Nanobody Recognition of a Helix and Strand Surface on YgiN

A surface that mixes hydrophobic side chains with charged groups and backbone amides poses a twofold chemical problem: a binder must cover the nonpolar area while compensating any polar groups that it removes from water. The site examined here, on the Acinetobacter quinol monooxygenase YgiN, was of this kind, with aromatic, aliphatic and charged residues spread over helices and strands.

Target sequence: MSLVNILATIKFPEHKKDQAKQKLTDILQPSRDEAGNISYVLFEYKTQPNCFVFQEVWESEHAFEIHQKTAHFLSLLDYLKAHAESVDIQQLHSIDTE

Starting nanobody: EVQLQESGGGLVQAGGSLRLSCAASGSIVFFYTMGWYRQAPGKQREVVAVIESSGTINYVDSVKGRFTISRDNAKNTVYLQMNSLKPEDTAVYYCNVKYFGPGFKDEWGKGTLVTVSS

Computed backbone of the complex, before any changes:
């Protein structure tokens, strides 16, 4: 079973950063409550607090696809379409060392 | 930068079927809208089918019940299954994707020709 690691980088105009932070924060608990979620964490840049990063781990591709159909995800997607300057969503491979 | 590659077009008899594929290459893993459009000679490009990341689907009325759109998010690929083809379906079919980048991006494929003979 292959985990799904997601890194989402989101930038807003500076004047929208406080509302954006609230909207992004609001998705955390509902996403963590999804059955297939392993982790869901939000960061802001220390020197550019209008830039945010989600770091997510899902138990499967199916779990991530279900996430994209939830009401909380779709609400955030609508907000991002209206207000974000950019959104970059990448799936990552884990790199291990022995 | 996203690049799109359509395949699956060709010549088919009326009543036949074709399956179009469009694969997106690049580092973007999230397309909030993917779709198919078509342009017949001398006509404007028109929507055929659109599928959202949520799974919400919209078709133009003339293809409802005959065409099925689907997407494979893991492969960043959108498909169009075209059944019960009619000569009126003859057109160049274009895939389209919408995603976030610097601003909002709306990228188009180069098109694949579908010819339906009577």
């Amino acid at each position: 079973m292959s985990l799904v690691n997601i890194l989402a980088t989101i930038k807003f105009p500076e004047h929208k950063k406080d509302q954006a932070k609230q909207k992004l924060t609001d998705i955390l608990q509902p996403s963590r409550d999804e059955a297939g979620n392993i982790s869901y964490v939000l960061f802001e840049y220390k020197t550019q607090p209008n830039c945010f990063v989600f770091q997510e781990v899902w138990e499967s591709e199916h779990a991530f696809e279900i996430h994209q159909k939830t009401a909380h995800f779709l609400s955030l997607l609508d907000y991002l379409k209206a207000h974000a300057e950019s959104v970059d969503i990448q799936q990552l491979h884990s790199i291990d060392t022995e | 930068e996203v690049q799109l590659q359509e395949s699956g077009g060709g010549l088919v008899q009326a009543g036949g079927s074709l399956r179009l594929s469009c694969a997106a290459s690049g580092s973007i893993v999230f397309f909030y809208t993917m779709g198919w459009y078509r342009q017949a000679p001398g006509k404007q490009r028109e929507v055929v089918a659109v599928i959202e990341s949520s799974g919400t689907i919209n078709y133009v009325d003339s293809v409802k019940g005959r065409f099925t759109i689907s997407r494979d998010n893991a492969k960043n690929t959108v498909y169009l299954q075209m059944n019960s083809l009619k000569p009126e379906d003859t057109a160049v079919y274009y895939c389209n994707v919408k995603y976030f980048g610097p601003g909002f991006k709306d990228e188009w494929g180069k098109g694949t020709l579908v010819t339906v003979s009577s």

All structures were computed, and every statement about binding is a prediction drawn from a modelled interface rather than a measurement. Residues are numbered sequentially along each chain, without an antibody numbering scheme. Each trial edited the best nanobody so far, called the reference, and was compared with it.

1. Gly55Asp altered CDR2 of the starting design, which had no reliable placement on the target and hence no assignable contacts. The variant was predicted to bind better and became the reference. Asp55 formed a salt bridge with target Lys69, a charge pair that probably helped to locate the loop against the helical part of the site.

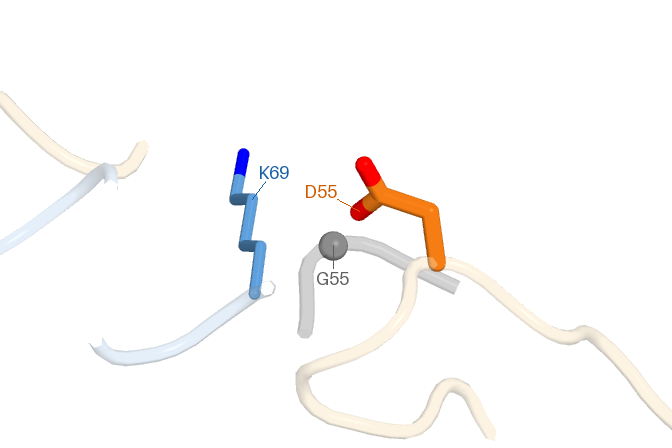
Gly55Asp is shown with target Lys69, with the old residue in gray, the new side chain in orange and the target's residues in blue. Throughout, dashed lines are the polar contacts of just the one model drawn; the text goes by what most predictions agree on, which may be fewer bonds.

2. Phe30Ile + Ser53Ile + Thr56Ser spanned CDR1 and CDR2. Phe30 had rested on target Gln68, Phe73 and Leu77, Ser53 had grazed target Gln68, Lys69, Leu74 and Leu77, and Thr56 had no persistent partner. Predicted affinity increased, and all three edits were kept. Ile30 lay against target Phe64, Gln68, Phe73 and Ile89, Ile53 settled on target Gln68, and Ser56 remained free. Aliphatic packing that linked helix to strand may have helped, although no edit was isolated.

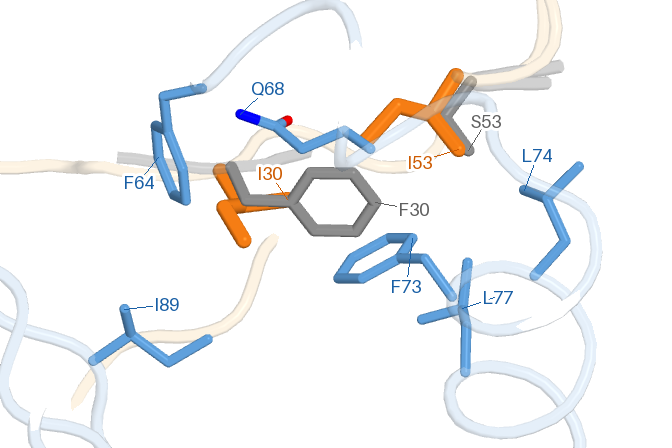
Phe30Ile + Ser53Ile are shown with target Phe64, Gln68, Phe73, Leu74, Leu77 and Ile89.

3. Tyr32Arg replaced a CDR1 ring that had lain against target Leu77 and Lys81. The modelled interaction got weaker, and the edit was dropped. Arg32 placed a positive charge near target Lys81, which also lost its contact with binder Phe104. Repulsion and the loss of aromatic packing were both plausible causes.

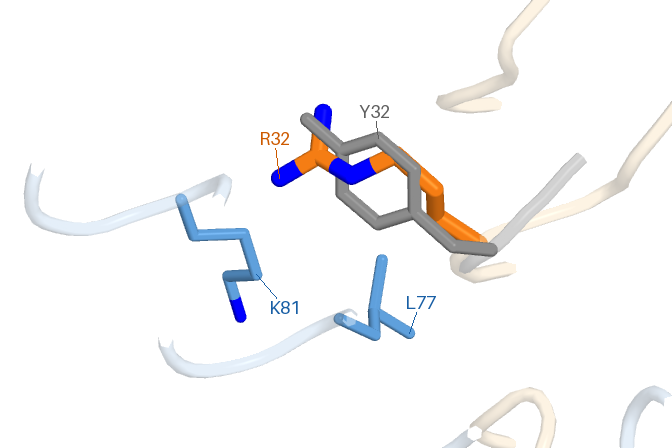
Tyr32Arg is shown with target Leu77 and Lys81.

4. Phe100Ile reduced a CDR3 side chain that had covered target Leu77, Val87 and Ile89. Predicted affinity was essentially unchanged, so the reference stood. Ile100 touched only target Ile89, with which binder Gly101 gained a backbone hydrogen bond. Binder Val29, Ser54 and Phe104 lost their packing against target Gln91, Leu74 and Ala84, respectively. The new bond may have offset these losses.

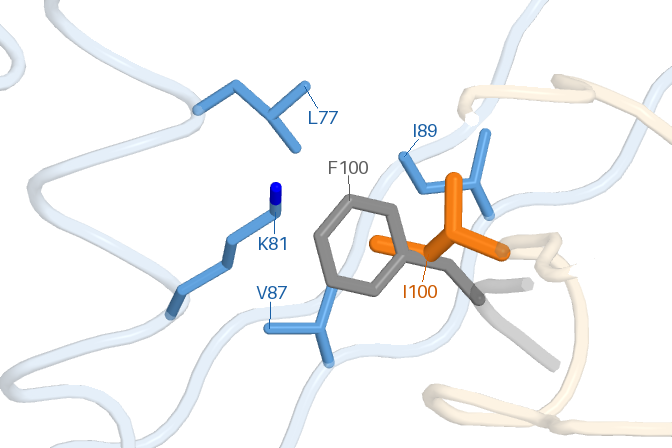
Phe100Ile is shown with target Leu77, Lys81, Val87 and Ile89.

5. Tyr32Phe + Asp55Glu + Phe100Asn involved all three loops. Tyr32 had contacted target Leu77 and Lys81, Asp55 had paired with target Lys69, and Phe100 had covered target Leu77, Val87 and Ile89. The variant was predicted to bind far worse and was discarded. It could not be placed reliably, leaving its contacts unknown. A polar amide facing hydrophobic residues was one possible cause, as were the longer acid and the missing hydroxyl.

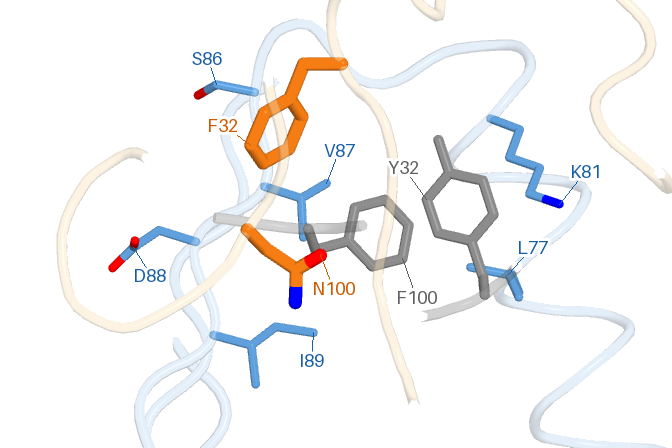
Tyr32Phe + Phe100Asn are shown with target Leu77, Lys81 and Ser86 to Ile89.

6. Ile30Val + Phe100Arg + Phe104Tyr changed three hydrophobic residues. Ile30 had met target Phe64, Gln68, Phe73 and Ile89; Phe100, target Leu77, Val87 and Ile89; and Phe104 in CDR3, target Leu80, Lys81, Ala84 and Val87. Predicted affinity decreased, and the reference was retained. The nanobody adopted another orientation, with Val30 on target Leu77 and neither Arg100 nor Tyr104 steadily engaged. A more polar CDR3 may have suited the nonpolar patch poorly.

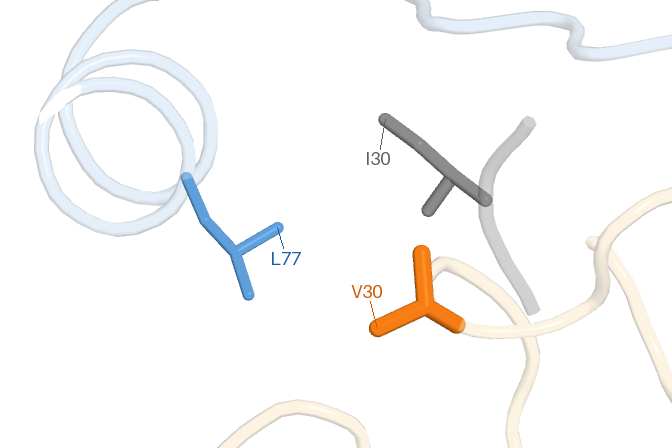
Ile30Val is shown with target Leu77, with the reference superimposed on the variant's pose.

7. Ser27Ala + Ile30Leu + Asp55Ser altered an unengaged CDR1 serine, the isoleucine against target Phe64, Gln68, Phe73 and Ile89, and the partner of target Lys69. The modelled interaction became much weaker, and none of the edits was kept. No credible complex emerged. Serine cannot form a salt bridge, which offered a likely explanation, though the different branching of leucine could also have mattered.

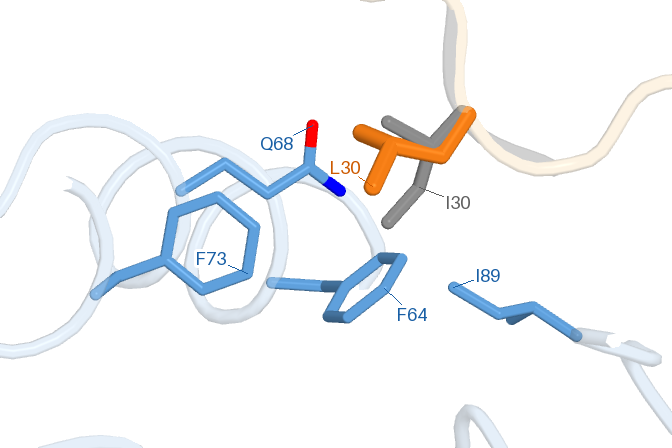
Ile30Leu is shown with target Phe64, Gln68, Phe73 and Ile89.

8. In Val29Pro + Asp55Gly + Phe104Ile, the CDR1 valine had touched target Phe64, Ile89, Gln90 and Gln91, the aspartate target Lys69, and the phenylalanine target Leu80, Lys81, Ala84 and Val87. Predicted affinity decreased sharply, leaving the reference in place. The variant had no dependable orientation, perhaps because it gave up the charge pair while reshaping two packing residues.

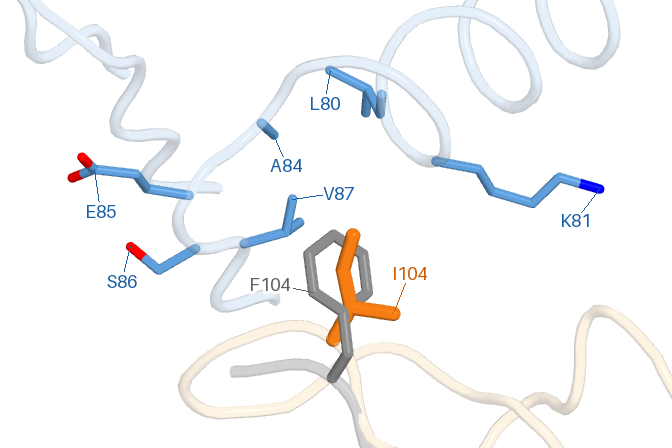
Phe104Ile is shown with target Leu80, Lys81 and Ala84 to Val87.

9. Ser54Asp + Pro102Ser replaced a CDR2 serine resting on target Leu74 and a CDR3 proline that had brushed target Val87 and Asp88. This design was predicted to bind worse and was set aside. Asp54 still met target Leu74, and Ser102 lightly touched target Val87. These small differences in contact did not explain the result.

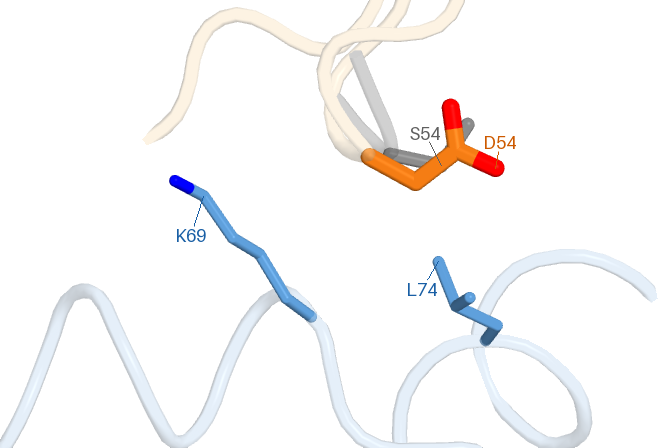
Ser54Asp is shown with target Lys69 and Leu74.

10. Phe31Ile + Ser54Asp changed a CDR1 residue with no lasting target contact, together with the serine on target Leu74. The modelled interaction stayed about as strong, and the reference was unchanged. Ile31 was likewise unengaged and Asp54 kept the leucine contact. Binder Ile30 lost target Ile89 and binder Phe104 lost target Lys81, suggesting that neither contact was indispensable.

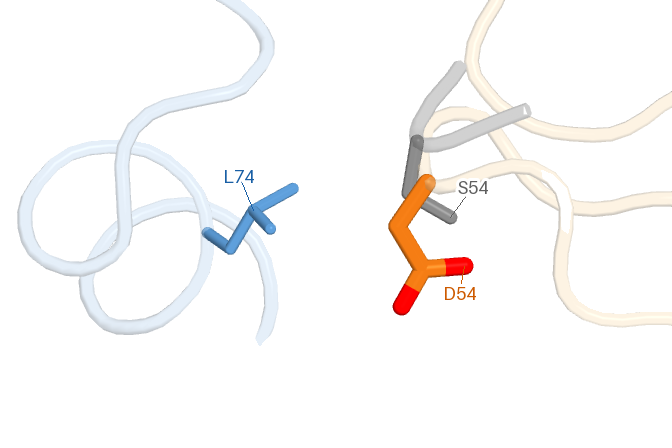
Ser54Asp is shown with target Leu74.

11. Ile30Phe + Asp55Asn + Phe100Ile edited the residue against target Phe64, Gln68, Phe73 and Ile89, the acid paired with target Lys69, and the ring over target Leu77, Val87 and Ile89. The variant was predicted to bind much worse and was not retained. Its position on the target was unresolved. Since Phe100Ile alone had been neutral, suspicion fell on the lost charge, the bulkier residue 30, or the combination.

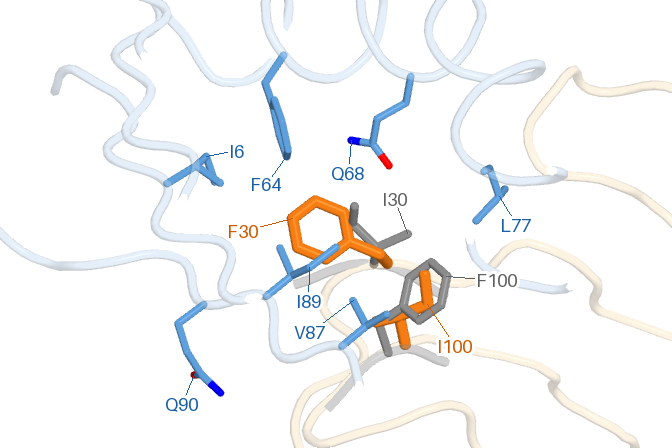
Ile30Phe + Phe100Ile are shown with target Ile6, Phe64, Gln68, Leu77, Val87, Ile89 and Gln90.

12. Ser54Ile enlarged the small residue lying on target Leu74. Predicted affinity decreased, so serine stayed. The nanobody sat differently, with Ile54 against target Leu80, Lys81, Ala84, Ser86 and Val87. A branched hydrophobic group here may have favored a competing arrangement on the patch previously occupied by binder Phe104.

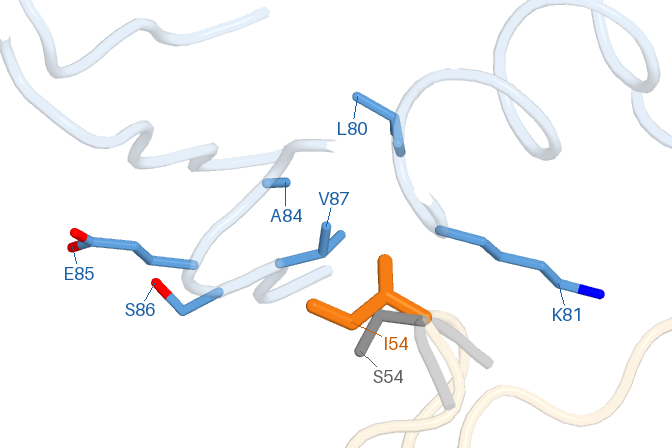
Ser54Ile is shown with target Leu80, Lys81 and Ala84 to Val87, with the reference superimposed on the variant's pose.

13. Ile53Gly + Gly103Glu + Phe104Leu spanned CDR2 and CDR3. Ile53 had leaned on target Gln68, Gly103 had skimmed target Ser86 and Val87, and Phe104 had covered target Leu80, Lys81, Ala84 and Val87. The modelled interaction got far weaker, and the edits were dropped. Without a trustworthy complex, the cost of trimming two packing residues could not be separated from that of adding an acid beside the target strand.

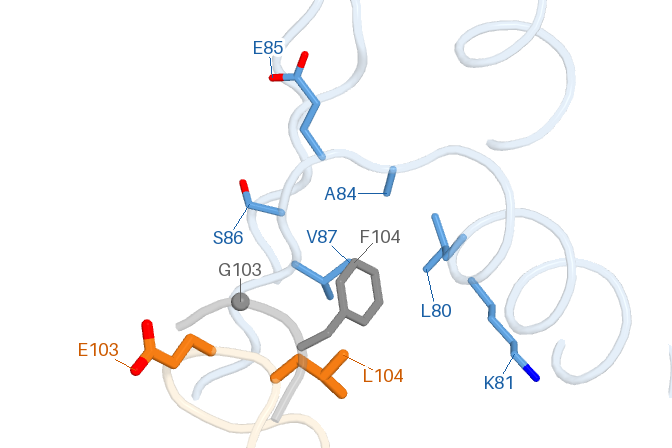
Gly103Glu + Phe104Leu are shown with target Leu80, Lys81 and Ala84 to Val87.

14. Val29Asn + Ser54Val replaced the valine against target Phe64, Ile89, Gln90 and Gln91 and the serine on target Leu74. A large decrease in predicted affinity left the reference standing. No reliable contacts could be assigned. Asparagine may have been costly to bury beside nonpolar side chains, while valine may have shared the drawback of isoleucine at position 54.

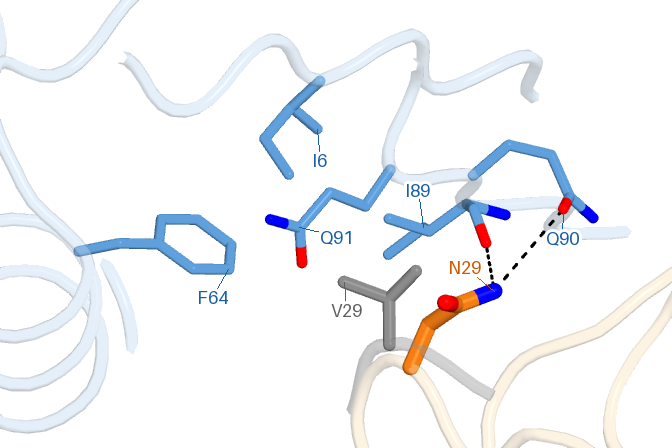
Val29Asn is shown with target Ile6, Phe64, Ile89, Gln90 and Gln91.

15. Ile28Pro + Phe100Ile + Pro102Ser altered an unengaged CDR1 residue, the ring over target Leu77, Val87 and Ile89, and the proline grazing target Val87 and Asp88. The variant was predicted to bind better and became the reference. Ser102 hydrogen-bonded to target Asp88 and Gln90, while Ile100 packed against target Ile89 and binder Gly101 bonded to that residue's backbone. Pro28 remained free, and binder Val29, Ile30 and Phe104 lost target Gln91, Ile89 and Ala84, respectively. Hydrogen bonding along the strand probably outweighed the lost packing. Neither CDR3 edit had accompanied a gain earlier, so the benefit may have depended on their combination or on Pro28.

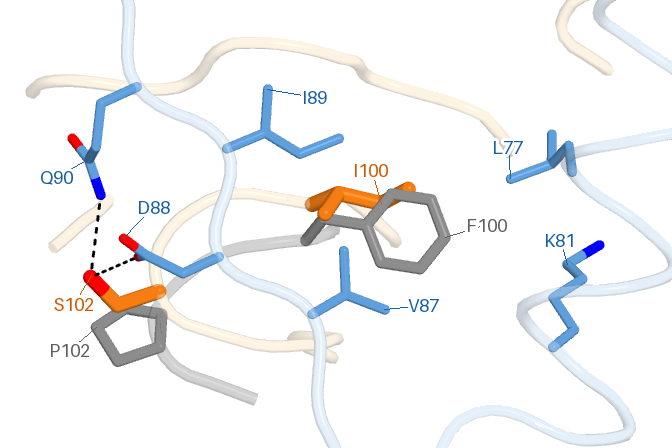
Phe100Ile + Pro102Ser are shown with target Leu77, Lys81 and Val87 to Gln90.

16. Ser54Asp was tried alone, at a serine that now only brushed target Leu74. Predicted affinity remained about the same, and the edit was not adopted. Asp54 made the same marginal contact, consistent with a position that tolerated a small polar residue but gained nothing from charge.

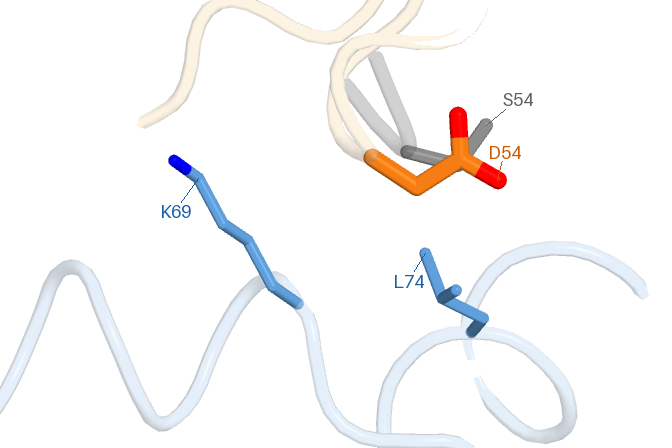
Ser54Asp is shown beside target Leu74.

17. Ile30Met + Ser54Phe replaced the isoleucine on target Phe64, Gln68 and Phe73 and the serine at the edge of target Leu74. The modelled interaction weakened greatly, and both edits were discarded. The nanobody had no well-defined placement. Hydrophobic bulk at position 54 was again a candidate cause, although flexible methionine may also have fitted less well than isoleucine.

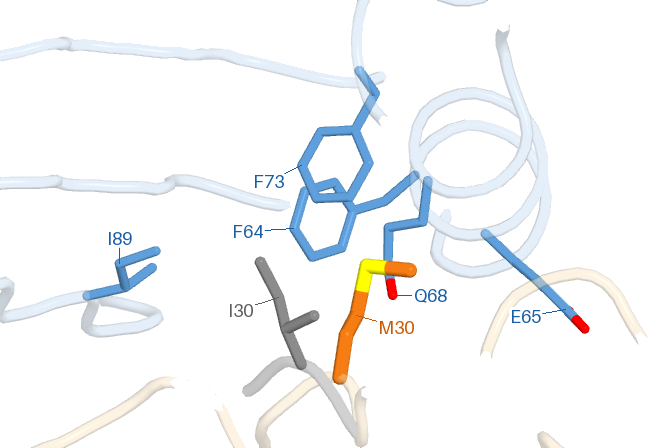
Ile30Met is shown with target Phe64, Glu65, Gln68, Phe73 and Ile89, with the variant superimposed on the reference's pose.

18. Thr33Glu + Phe104Trp changed a CDR1 threonine with no stable partner and the ring on target Leu80, Lys81 and Val87. Predicted affinity increased, and both edits were kept. Trp104 preserved those contacts and reached target Leu77, which binder Tyr32 relinquished, while binder Ile30 regained target Ile89. The larger indole probably covered the patch more fully, although an indirect effect of the unengaged Glu33 could not be excluded.

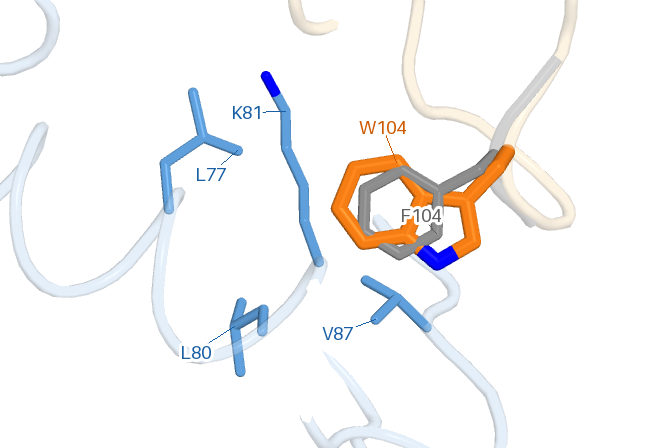
Phe104Trp is shown with target Leu77, Leu80, Lys81 and Val87.

The design from trial 18 was the best overall, carrying Ile28Pro + Phe30Ile + Thr33Glu + Ser53Ile + Gly55Asp + Thr56Ser + Phe100Ile + Pro102Ser + Phe104Trp. It was predicted to bind far better than the starting nanobody, with moderate confidence in the modelled interface.

Final sequence: EVQLQESGGGLVQAGGSLRLSCAASGSPVIFYEMGWYRQAPGKQREVVAVIEISDSINYVDSVKGRFTISRDNAKNTVYLQMNSLKPEDTAVYYCNVKYIGSGWKDEWGKGTLVTVSS

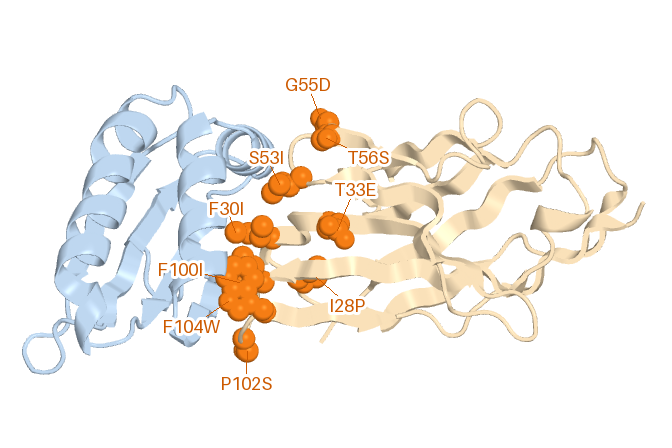
The final complex is shown with the target in pale blue, the binder in pale orange and the side chains that differ from the start as orange spheres.

The predictions favored a binder that combined a charge pair, two hydrophobic contact regions and hydrogen bonds along the target strand. Binder Asp55, opposite target Lys69, was the only residue whose benefit was isolated, and it held that pairing despite the nearby positive charge of binder framework Arg71. Aliphatic Val29 and Ile30 covered the region around target Phe64, Phe73 and Ile89, with binder Ile53 on target Gln68. A large aromatic residue at binder position 104 suited target Leu77, Leu80, Lys81 and Val87, and binder Tyr32 also lay against that lysine. In CDR3, a hydrophobic residue 100 rested on the strand, Gly101 and Gly103 bonded to the backbone of target Ile89 and Val87, and Ser102 supplied a small polar partner for target Asp88 and Gln90.

The predictions disfavored arginine at binder position 32, close to target Lys81, and hydrophobic bulk at binder position 54. On the less direct evidence of combined edits, they also argued against replacing binder Asp55, placing polar residues at positions 29 or 100, exchanging Ile30 for other hydrophobic shapes, or reducing the ring at position 104 to an aliphatic side chain.